Client: My target is testis-expressed protein 30, isoform X4: MYKYDTVFCICYLETLLKILDNTKVSLNQACPTHGPHMAQDSFERGPTQNYLKTSGEYKLAGVFLGGRSMGSRAAASVMCHIEPDDGDDFVRGLICISYPLHHPKQQHKLRDEDLFRLKEPVLFVSGSADEMCEKNLLEKVAQKMQAPHKIHWIEKANHSMAVKGRSTNDVFKEINTQILFWIQEITEMDKKCH

The starting nanobody, numbered sequentially, is: EVQLQASGGGLVQAGGSLRLSCAASGSGFTIYSMAWYRQSPGKERELVAKSYSRISYVADSVKGRFTISNDAAKNTVDLQMNSLKPEDTAVYYCNARIWRRGSTTSTSANVWGQGTQVTVSS

Structure prediction before any mutation:
């Protein structure tokens, strides 16, 4: 019933989580984003020229997979099954929001096996008060990963990304800003160096 | 600390060949891509060839004549230059885009080698 399809999306990881909570995982989704699409087959530089190159002869250069909570685990598992020898390095990285590294009462049982198999860059955006992801444990896991990583801690955020004294929109803005900065860093590495 | 060492330049007659080699040394990094740039007098530095994973790019001006190859185990990238022309005369620079491993973050960095002169006589 449910399948993964190829998806290009910058900001709607909640939709991916919904799809990944089913018994089937799909790479494609109809992303309802109004944000820019990423296109990568040009050596041109400049914000106006780069962010809308999806028409004419230019192609989508790649996608980022991601998810929230159990969706991030499912996205990691999907990435482990993508053949590294496929002729197109289309999946450029993984975004994990509130990665559920362990059960709150079972910090000795880590859900990290798939993380060690990843080779593409991984962004973790996690709450420093997340009882399903102890800060020191995630940092130790990330240091053992072969994949390049970045961890952004949302100070005092719990598993639901709630922070006392901050609005939900304020926290989501921080998350989205970090995701966009990280995506830009990766896509700039594909371009001409200076 | 990461350092790039380029070698293999020199003087060659038109129609000849040269092979440039670049080796990355140091610890605490992973290479994302390696590339060759060149700069002729009075011109801006231009990308000649780039290697990322199994994908290679070669600039149109040298397509069919230059080939880029890498050896990930040795952290080296080579540029095989065939059918050289006087307009290929330039200083050739090796470049690497790397991930530096940190405690909570891998950060990207851009590393340049010293140039090596290639001179093609007519």
């Amino acid at each position: 019933m449910y399948k993964y399809d190829t998806v290009f999306c910058i900001c709607y990881l909640e939709t991916l989580l919904k799809i990944l909570d089913n018994t089937k995982v799909s790479l494609n989704q109809a992303c309802p984003t109004h944000g820019p699409h990423m296109a990568q087959d040009s050596f041109e530089r400049g914000p106006t020229q780069n962010y809308l190159k999806t028409s004419g002869e230019y192609k989508l250069a790649g996608v980022f997979l991601g998810g929230r909570s159990m969706g991030s685990r499912a996205a990691a598992s999907v990435m482990c099954h993508i053949e590294p020898d496929d002729g197109d390095d289309f999946v450029r990285g993984l975004i994990c929001i509130s990665y559920p590294l362990h059960h709150p009462k079972q910090q000795h049982k880590l859900r990290d096996e798939d993380l060690f198999r990843l080779k593409e860059p991984v962004l973790f955006v996690s709450g420093s008060a997340d009882e399903m992801c102890e800060k020191n444990l995630l940092e130790k896991v990330a240091q053992k990963m072969q994949a390049p990583h970045k961890i952004h801690w949302i100070e005092k955020a719990n598993h639901s990304m709630a922070v006392k004294g901050r609005s939900t929109n304020d926290v989501f803005k921080e998350i989205n800003t970090q995701i966009l900065f990280w995506i830009q860093e990766i896509t700039e590495m594909d371009k001409k160096c200076h | 600390e990461v350092q790039l060492q380029a070698s293999g330049g020199g003087l060659v007659q038109a129609g000849g060949s040269l092979r440039l080699s670049c080796a990355a040394s140091g610890s605490g990094f992973t290479i994302y891509s390696m590339a060759w740039y060149r700069q002729s007098p009075g011109k801006e530095r231009e990308l000649v060839a780039k290697s990322y994973s199994r994908i290679s790019y070669v600039a149109d001006s040298v397509k069919g004549r230059f080939t880029i190859s890498n050896d990930a185990a040795k952290n080296t990238v080579d540029l095989q230059m065939n059918s050289l022309k006087p307009e290929d005369t330039a200083v050739y620079y090796c470049n690497a885009r790397i991930w530096r491993r940190g405690s909570t973050t891998s950060t990207s960095a851009n590393v340049w080698g010293q140039g090596t002169q290639v001179t093609v006589s007519s």

Consultant: Every structure and binding outcome here is computed, and none is measured.

Client: The binder's Tyr32, in CDR1, rests on target Met189 and hydrogen-bonds to Asp190. Should Tyr32→Leu be avoided?

Consultant: Yes, predicted binding drops, with no reliable pose. Leucine lacks the ring and hydroxyl that probably secure this spot.

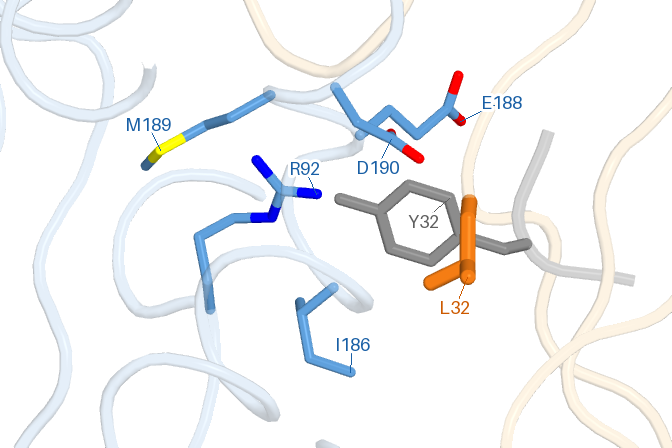
Tyr32→Leu near Met189 and Asp190, with the old side chain gray, the new orange and target residues blue. The close-ups each come from a single predicted structure, whose polar contacts are dashed; the description keeps to bonds found in a majority of the models.

Client: In CDR2, Arg54 grazes target Pro84 and Asp89, while Ser56 has no steady partner. In CDR3, Thr105 lies against target Lys150. Would a mutant with Arg54→Gly, Ser56→Thr and Thr105→Ser lose grip?

Consultant: Yes, its predicted grip loosens and its placement is uncertain. No single replacement can be blamed.

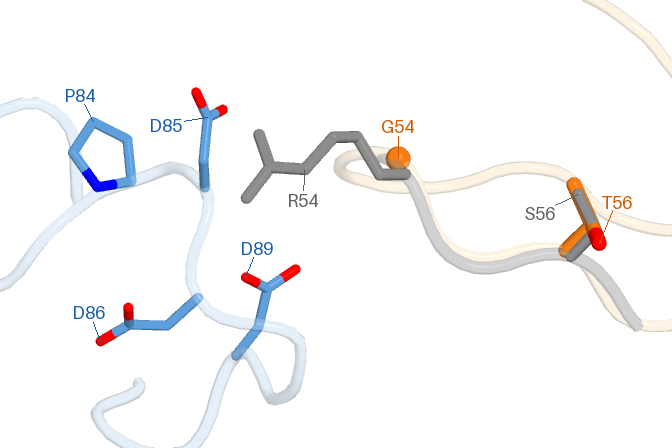
Arg54→Gly and Ser56→Thr on the earlier pose, near target Pro84 and Asp89.

Client: Asn95 and Gly102, in CDR3, brush target Cys193 and His149 respectively. Ser106 touches target Pro148 and bonds to His149's backbone. If I introduce Asn95→Glu, Gly102→Phe and Ser106→Ala, does binding go down?

Consultant: Yes, it is predicted to drop, and no pose is dependable. Losing serine's hydroxyl may contribute, but the effects are entangled.

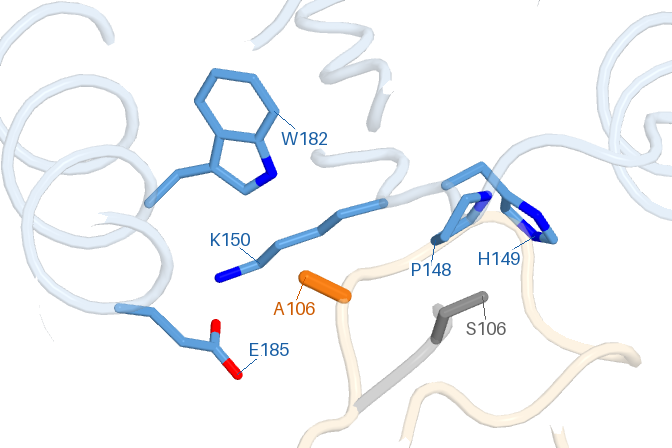
Ser106→Ala on the earlier pose, near target Pro148 and His149.

Client: Does Ser106→Val alone, at that same contact, strengthen or weaken the complex?

Consultant: It weakens the modelled complex, leaving the pose unresolved. Valine cannot make the hydroxyl's bond, and its branching may crowd the paired backbones.

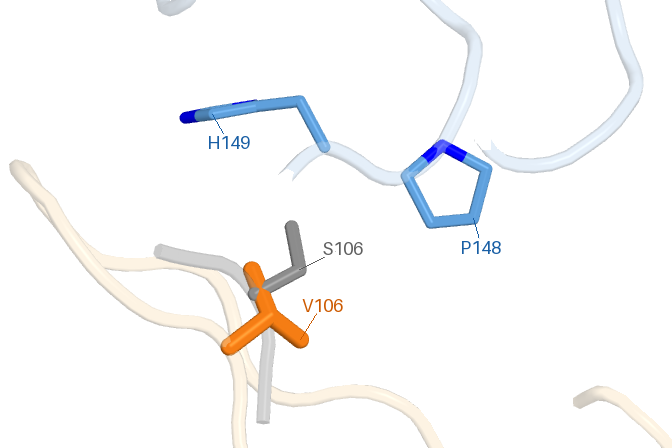
Ser106→Val on the earlier pose, beside target Pro148 and His149.

Client: Thr104, in CDR3, contacts target Glu139 and pairs backbones with Ile151. Should Thr104→Gly be avoided?

Consultant: On this design, yes: predicted binding falls, without a trustworthy pose. Glycine gives up side-chain packing and may loosen this arrangement of the loop.

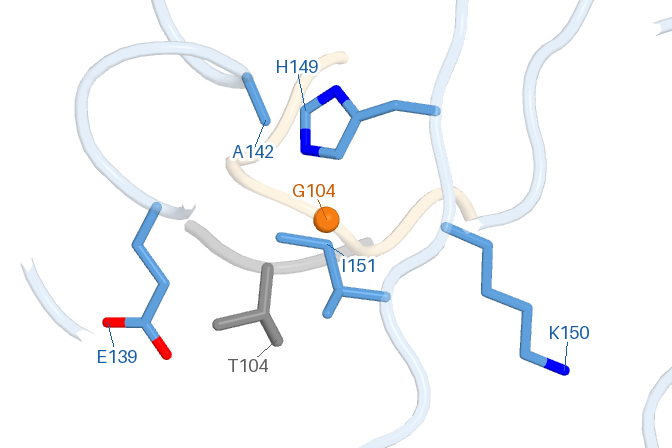
Thr104→Gly on the earlier pose, near target Glu139 and Ile151.

Client: Would Thr105→Pro, where threonine meets target Lys150, cost the binder grip?

Consultant: Yes, the computed grip loosens, with no clear docking. Proline restricts the backbone, possibly disturbing its neighbors' pairing with the target strand.

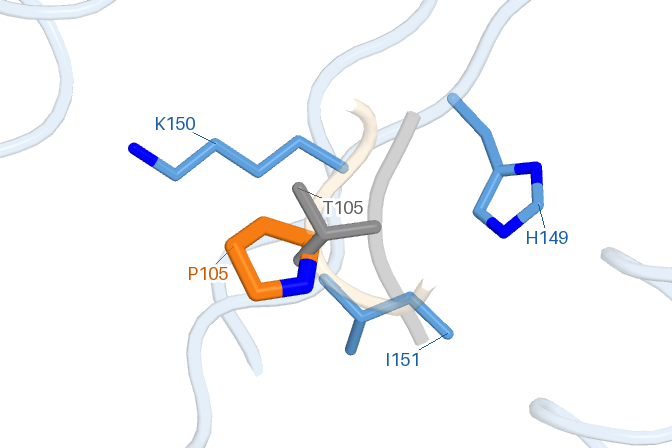
Thr105→Pro on the earlier pose, beside target Lys150.

Client: Tyr57, in CDR2, has no steady contact, and Ser103, in CDR3, skims target Glu139, Gln143 and His149. If I combine Tyr57→Arg and Ser103→Gln with Thr105→Ile beside target Lys150, does binding go down?

Consultant: Yes, predicted binding declines. With three replacements and a doubtful pose, the cause stays open.

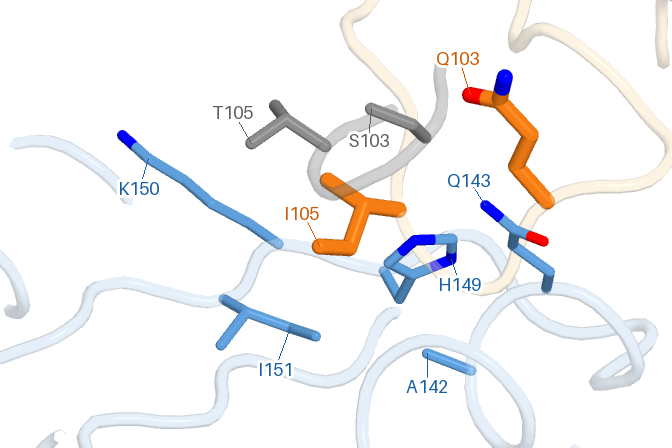
Thr105→Ile and Ser103→Gln on the earlier pose, near target Gln143 and Lys150.

Client: Back at the tyrosine touching target Met189 and Asp190, does Tyr32→Phe strengthen or weaken the complex?

Consultant: It is predicted to weaken it, with no settled pose. The ring survives, so the hydroxyl's bond to Asp190 probably matters in the starting arrangement.

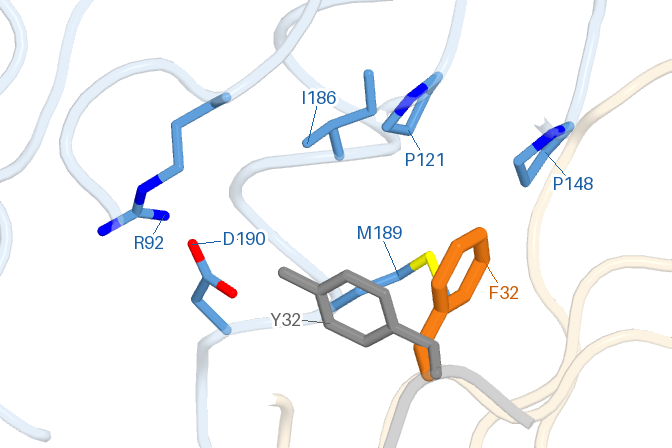
Tyr32→Phe on the earlier pose, near target Met189 and Asp190.

Client: Ile55, in CDR2, sits against target Asp89. Should Ile55→Arg be avoided?

Consultant: No, it greatly boosts predicted binding, giving the best design so far. Arg55 forms a salt bridge with target Asp190, and the binder's Tyr32 now packs there too. A positive charge likely suits this acidic patch better than a hydrocarbon, despite target Arg92 nearby.

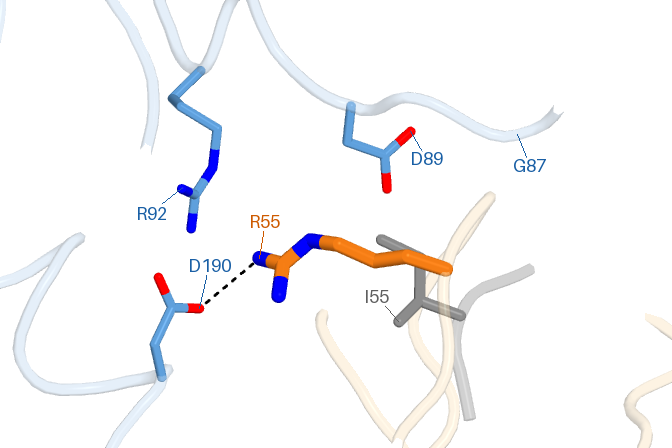
Ile55→Arg among target Asp89, Arg92 and Asp190.

Client: Keeping Arg55, consider Arg97 in CDR3, which lies against target Met189 and Cys193 and bonds to Lys191's backbone. Would Arg97→Ile lose grip?

Consultant: Yes, the modelled grip loosens. Isoleucine retains only Met189, and the binder's Tyr37 and Lys50 lose bonds to the target backbone. Arginine's long, hydrogen-bonding side chain seems to steady the target's tail.

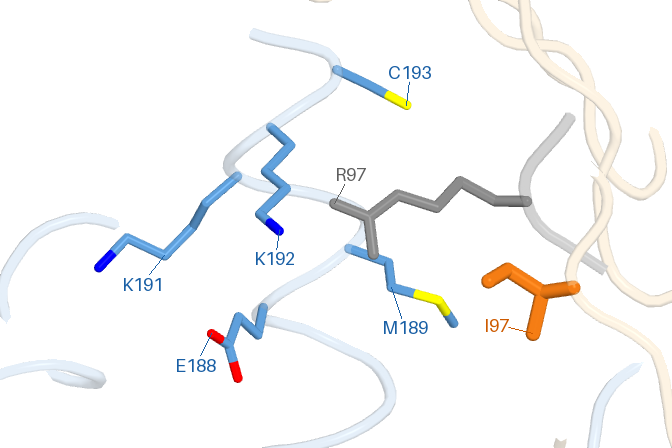
Arg97→Ile near target Met189, Lys191 and Cys193.

Client: Ser106 still sits against target Pro148 and His149. If I introduce Ser106→Arg, does binding go down?

Consultant: Yes, predicted binding drops sharply, with no credible pose. As with valine, a larger residue probably fits poorly where the backbones meet.

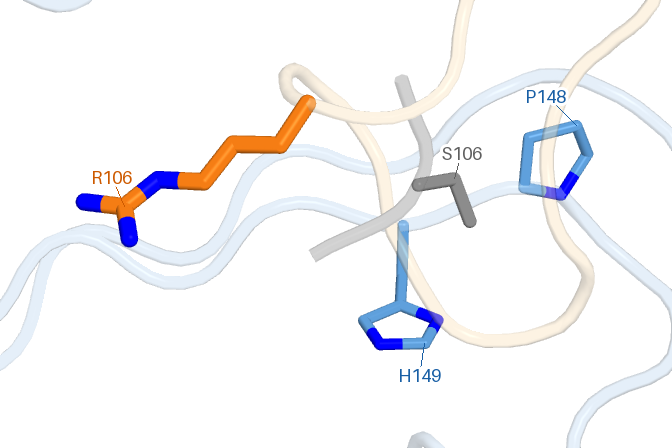
Ser106→Arg on the earlier pose, beside target Pro148 and His149.

Client: Ser108, in CDR3, bonds to target Glu185 through both backbone and side chain, and touches Met189. Does Ser108→Tyr strengthen or weaken the complex?

Consultant: It weakens it greatly in the prediction, and the placement is unreliable. The ring is probably too bulky this close to the target helix.

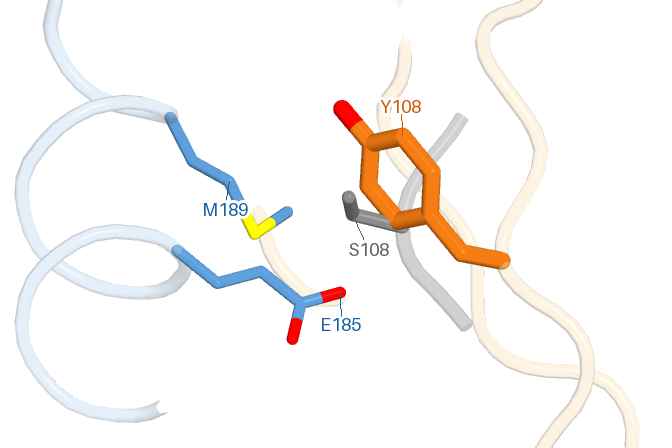
Ser108→Tyr beside target Glu185 and Met189.

Client: Arg54 now salt-bridges target Asp89, Arg97 holds the target's tail, and Ser103's backbone bonds to target Gln143. Should Arg54→Gln with Arg97→Gly and Ser103→Pro be avoided?

Consultant: Yes, predicted binding falls steeply, with no firm pose. Each could remove a polar contact, so their shares are unknown.

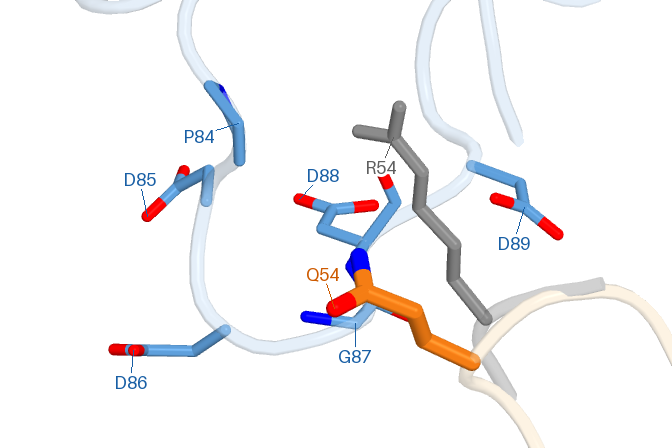
Arg54→Gln on the earlier pose, near target Gly87, Asp88 and Asp89.

Client: Thr105 still leans on target Lys150. Would the Thr105→Asn mutant lose grip?

Consultant: No, its predicted grip tightens, so it becomes the best design so far. Asn105 keeps the Lys150 contact and adds a hydrogen bond to target Ile151's backbone. Its amide likely reaches the strand more readily than threonine's hydroxyl.

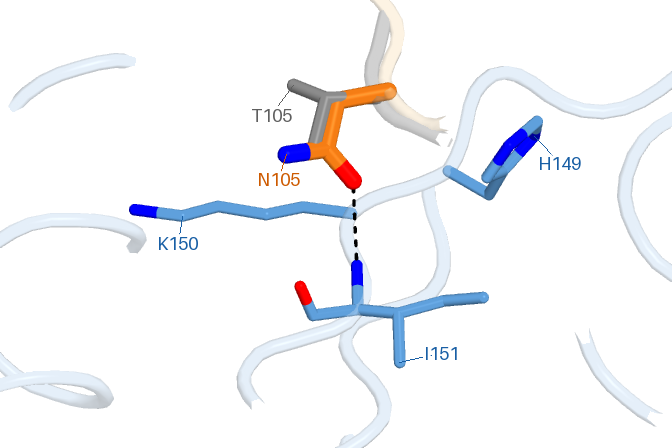
Thr105→Asn beside target Lys150 and Ile151.

Client: With Arg55 and Asn105 retained, Arg97 bonds to the backbones of target Glu188 and Lys191 and touches Met189 and Cys193. If I introduce Arg97→Leu, does binding go down?

Consultant: Yes, predicted binding plunges and the pose becomes uncertain. Like isoleucine, leucine cannot donate those hydrogen bonds, which probably explains the loss.

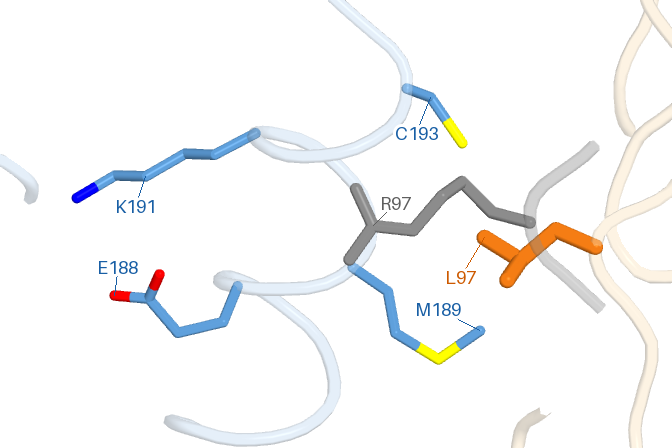
Arg97→Leu near target Glu188, Met189, Lys191 and Cys193.

Client: Asn95 only grazes target Cys193. Does Asn95→Gly strengthen or weaken the complex?

Consultant: It weakens the computed complex considerably. Glycine has no steady partner, the binder's Tyr37 and Arg97 both release Cys193, and Arg97 loses its bond to target Glu188. Asn95 may therefore work indirectly, by positioning its neighbors.

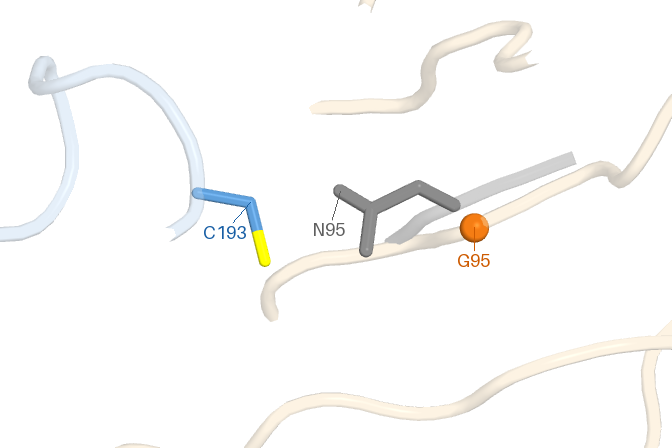
Asn95→Gly beside target Cys193.

Client: In CDR2, Lys50 bonds to target Met189's backbone and Tyr52 brushes target Asp89 and Asp190. Ser106 remains paired with target His149. Should Lys50→Met with Tyr52→Phe and Ser106→Arg be avoided?

Consultant: Yes, predicted binding drops. The pose shifts: Met50 meets target Met189 and Lys192, Phe52 meets Pro121, Ile186, Met189 and Asp190, and Arg106 lands on Phe181. The binder's Tyr32 and Tyr37 lose their bonds to Asp190 and Cys193. The new packing apparently fails to offset the lost hydrogen bonds.

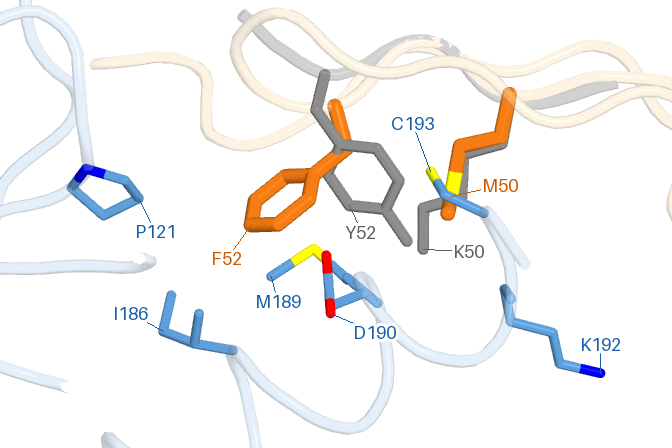
Tyr52→Phe and Lys50→Met near target Ile186, Met189 and Lys192, with the old binder laid onto the new pose.

Client: Ser53, in CDR2, skims target Asp89. In CDR3, Arg101 bonds to target Met145's backbone, and Thr104's backbone to target His149. Would a mutant with Ser53→Gly, Arg101→Ile and Thr104→Gly lose grip?

Consultant: No, its predicted grip tightens greatly. The pose shifts, with Gly53 grazing target Glu120, Ile101 resting on His149 and Gly104's backbone bonding to Glu139. The binder's Thr30 gains packing on Pro148 and His149, and Ser33 on Met189, although Tyr32 and Tyr37 lose their bonds to Asp190 and Cys193. The glycines may let the loops resettle, but no replacement can take sole credit. Thr104→Gly alone lowered predicted binding in the starting design, so context seems to matter.

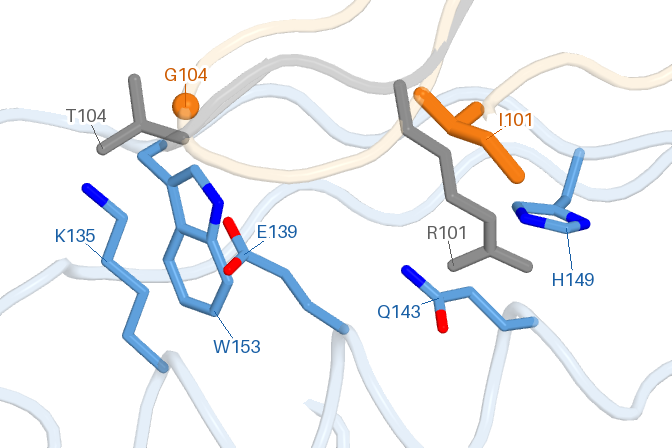
Arg101→Ile and Thr104→Gly near target Glu139 and His149, with the old binder laid onto the new pose.

Client: Which design is best overall?

Consultant: That last mutant, carrying Ser53→Gly, Ile55→Arg, Arg101→Ile, Thr104→Gly and Thr105→Asn. Its modelled interface is confident, and its predicted binding far exceeds the start's: EVQLQASGGGLVQAGGSLRLSCAASGSGFTIYSMAWYRQSPGKERELVAKSYGRRSYVADSVKGRFTISNDAAKNTVDLQMNSLKPEDTAVYYCNARIWRIGSGNSTSANVWGQGTQVTVSS

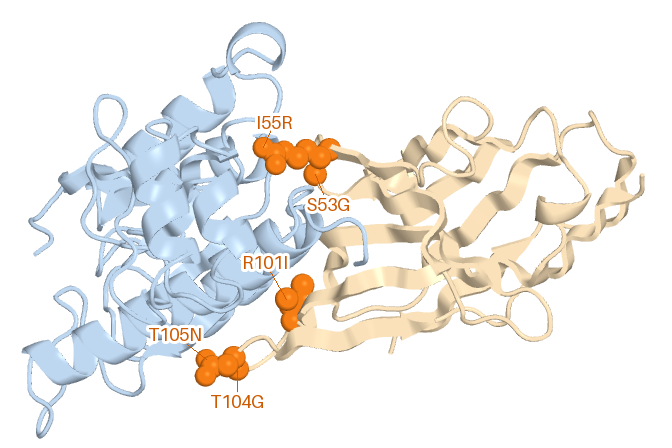
The final complex, with the target pale blue, the binder pale orange and changed side chains as orange spheres.

Client: What does this target want from a binder?

Consultant: The predictions favor positive charge in CDR2, where Arg55 bridges target Asp89 and Asp190, and Arg54 bridges Glu120. Along the target strand from His149 to Trp153, they favor compact polar residues: Asn105 finally bonds to Trp153's backbone and Ser106 to Ile151's. Another small residue, Ser108, bonds to target Glu185.

Packing centers on target Met189, surrounded by the binder's Tyr32, Ser33, Tyr52 and Arg97, with Lys50 bonding to the nearby target backbone. The binder's Trp99 covers target Pro121, Pro148, Trp182 and Ile186, though no mutant tests it.

The predictions disfavor bulk at binder positions 106 and 108, proline at 105, glycine at 95, aliphatic replacements for Arg97 and, at least in the starting pose, removing Tyr32's hydroxyl.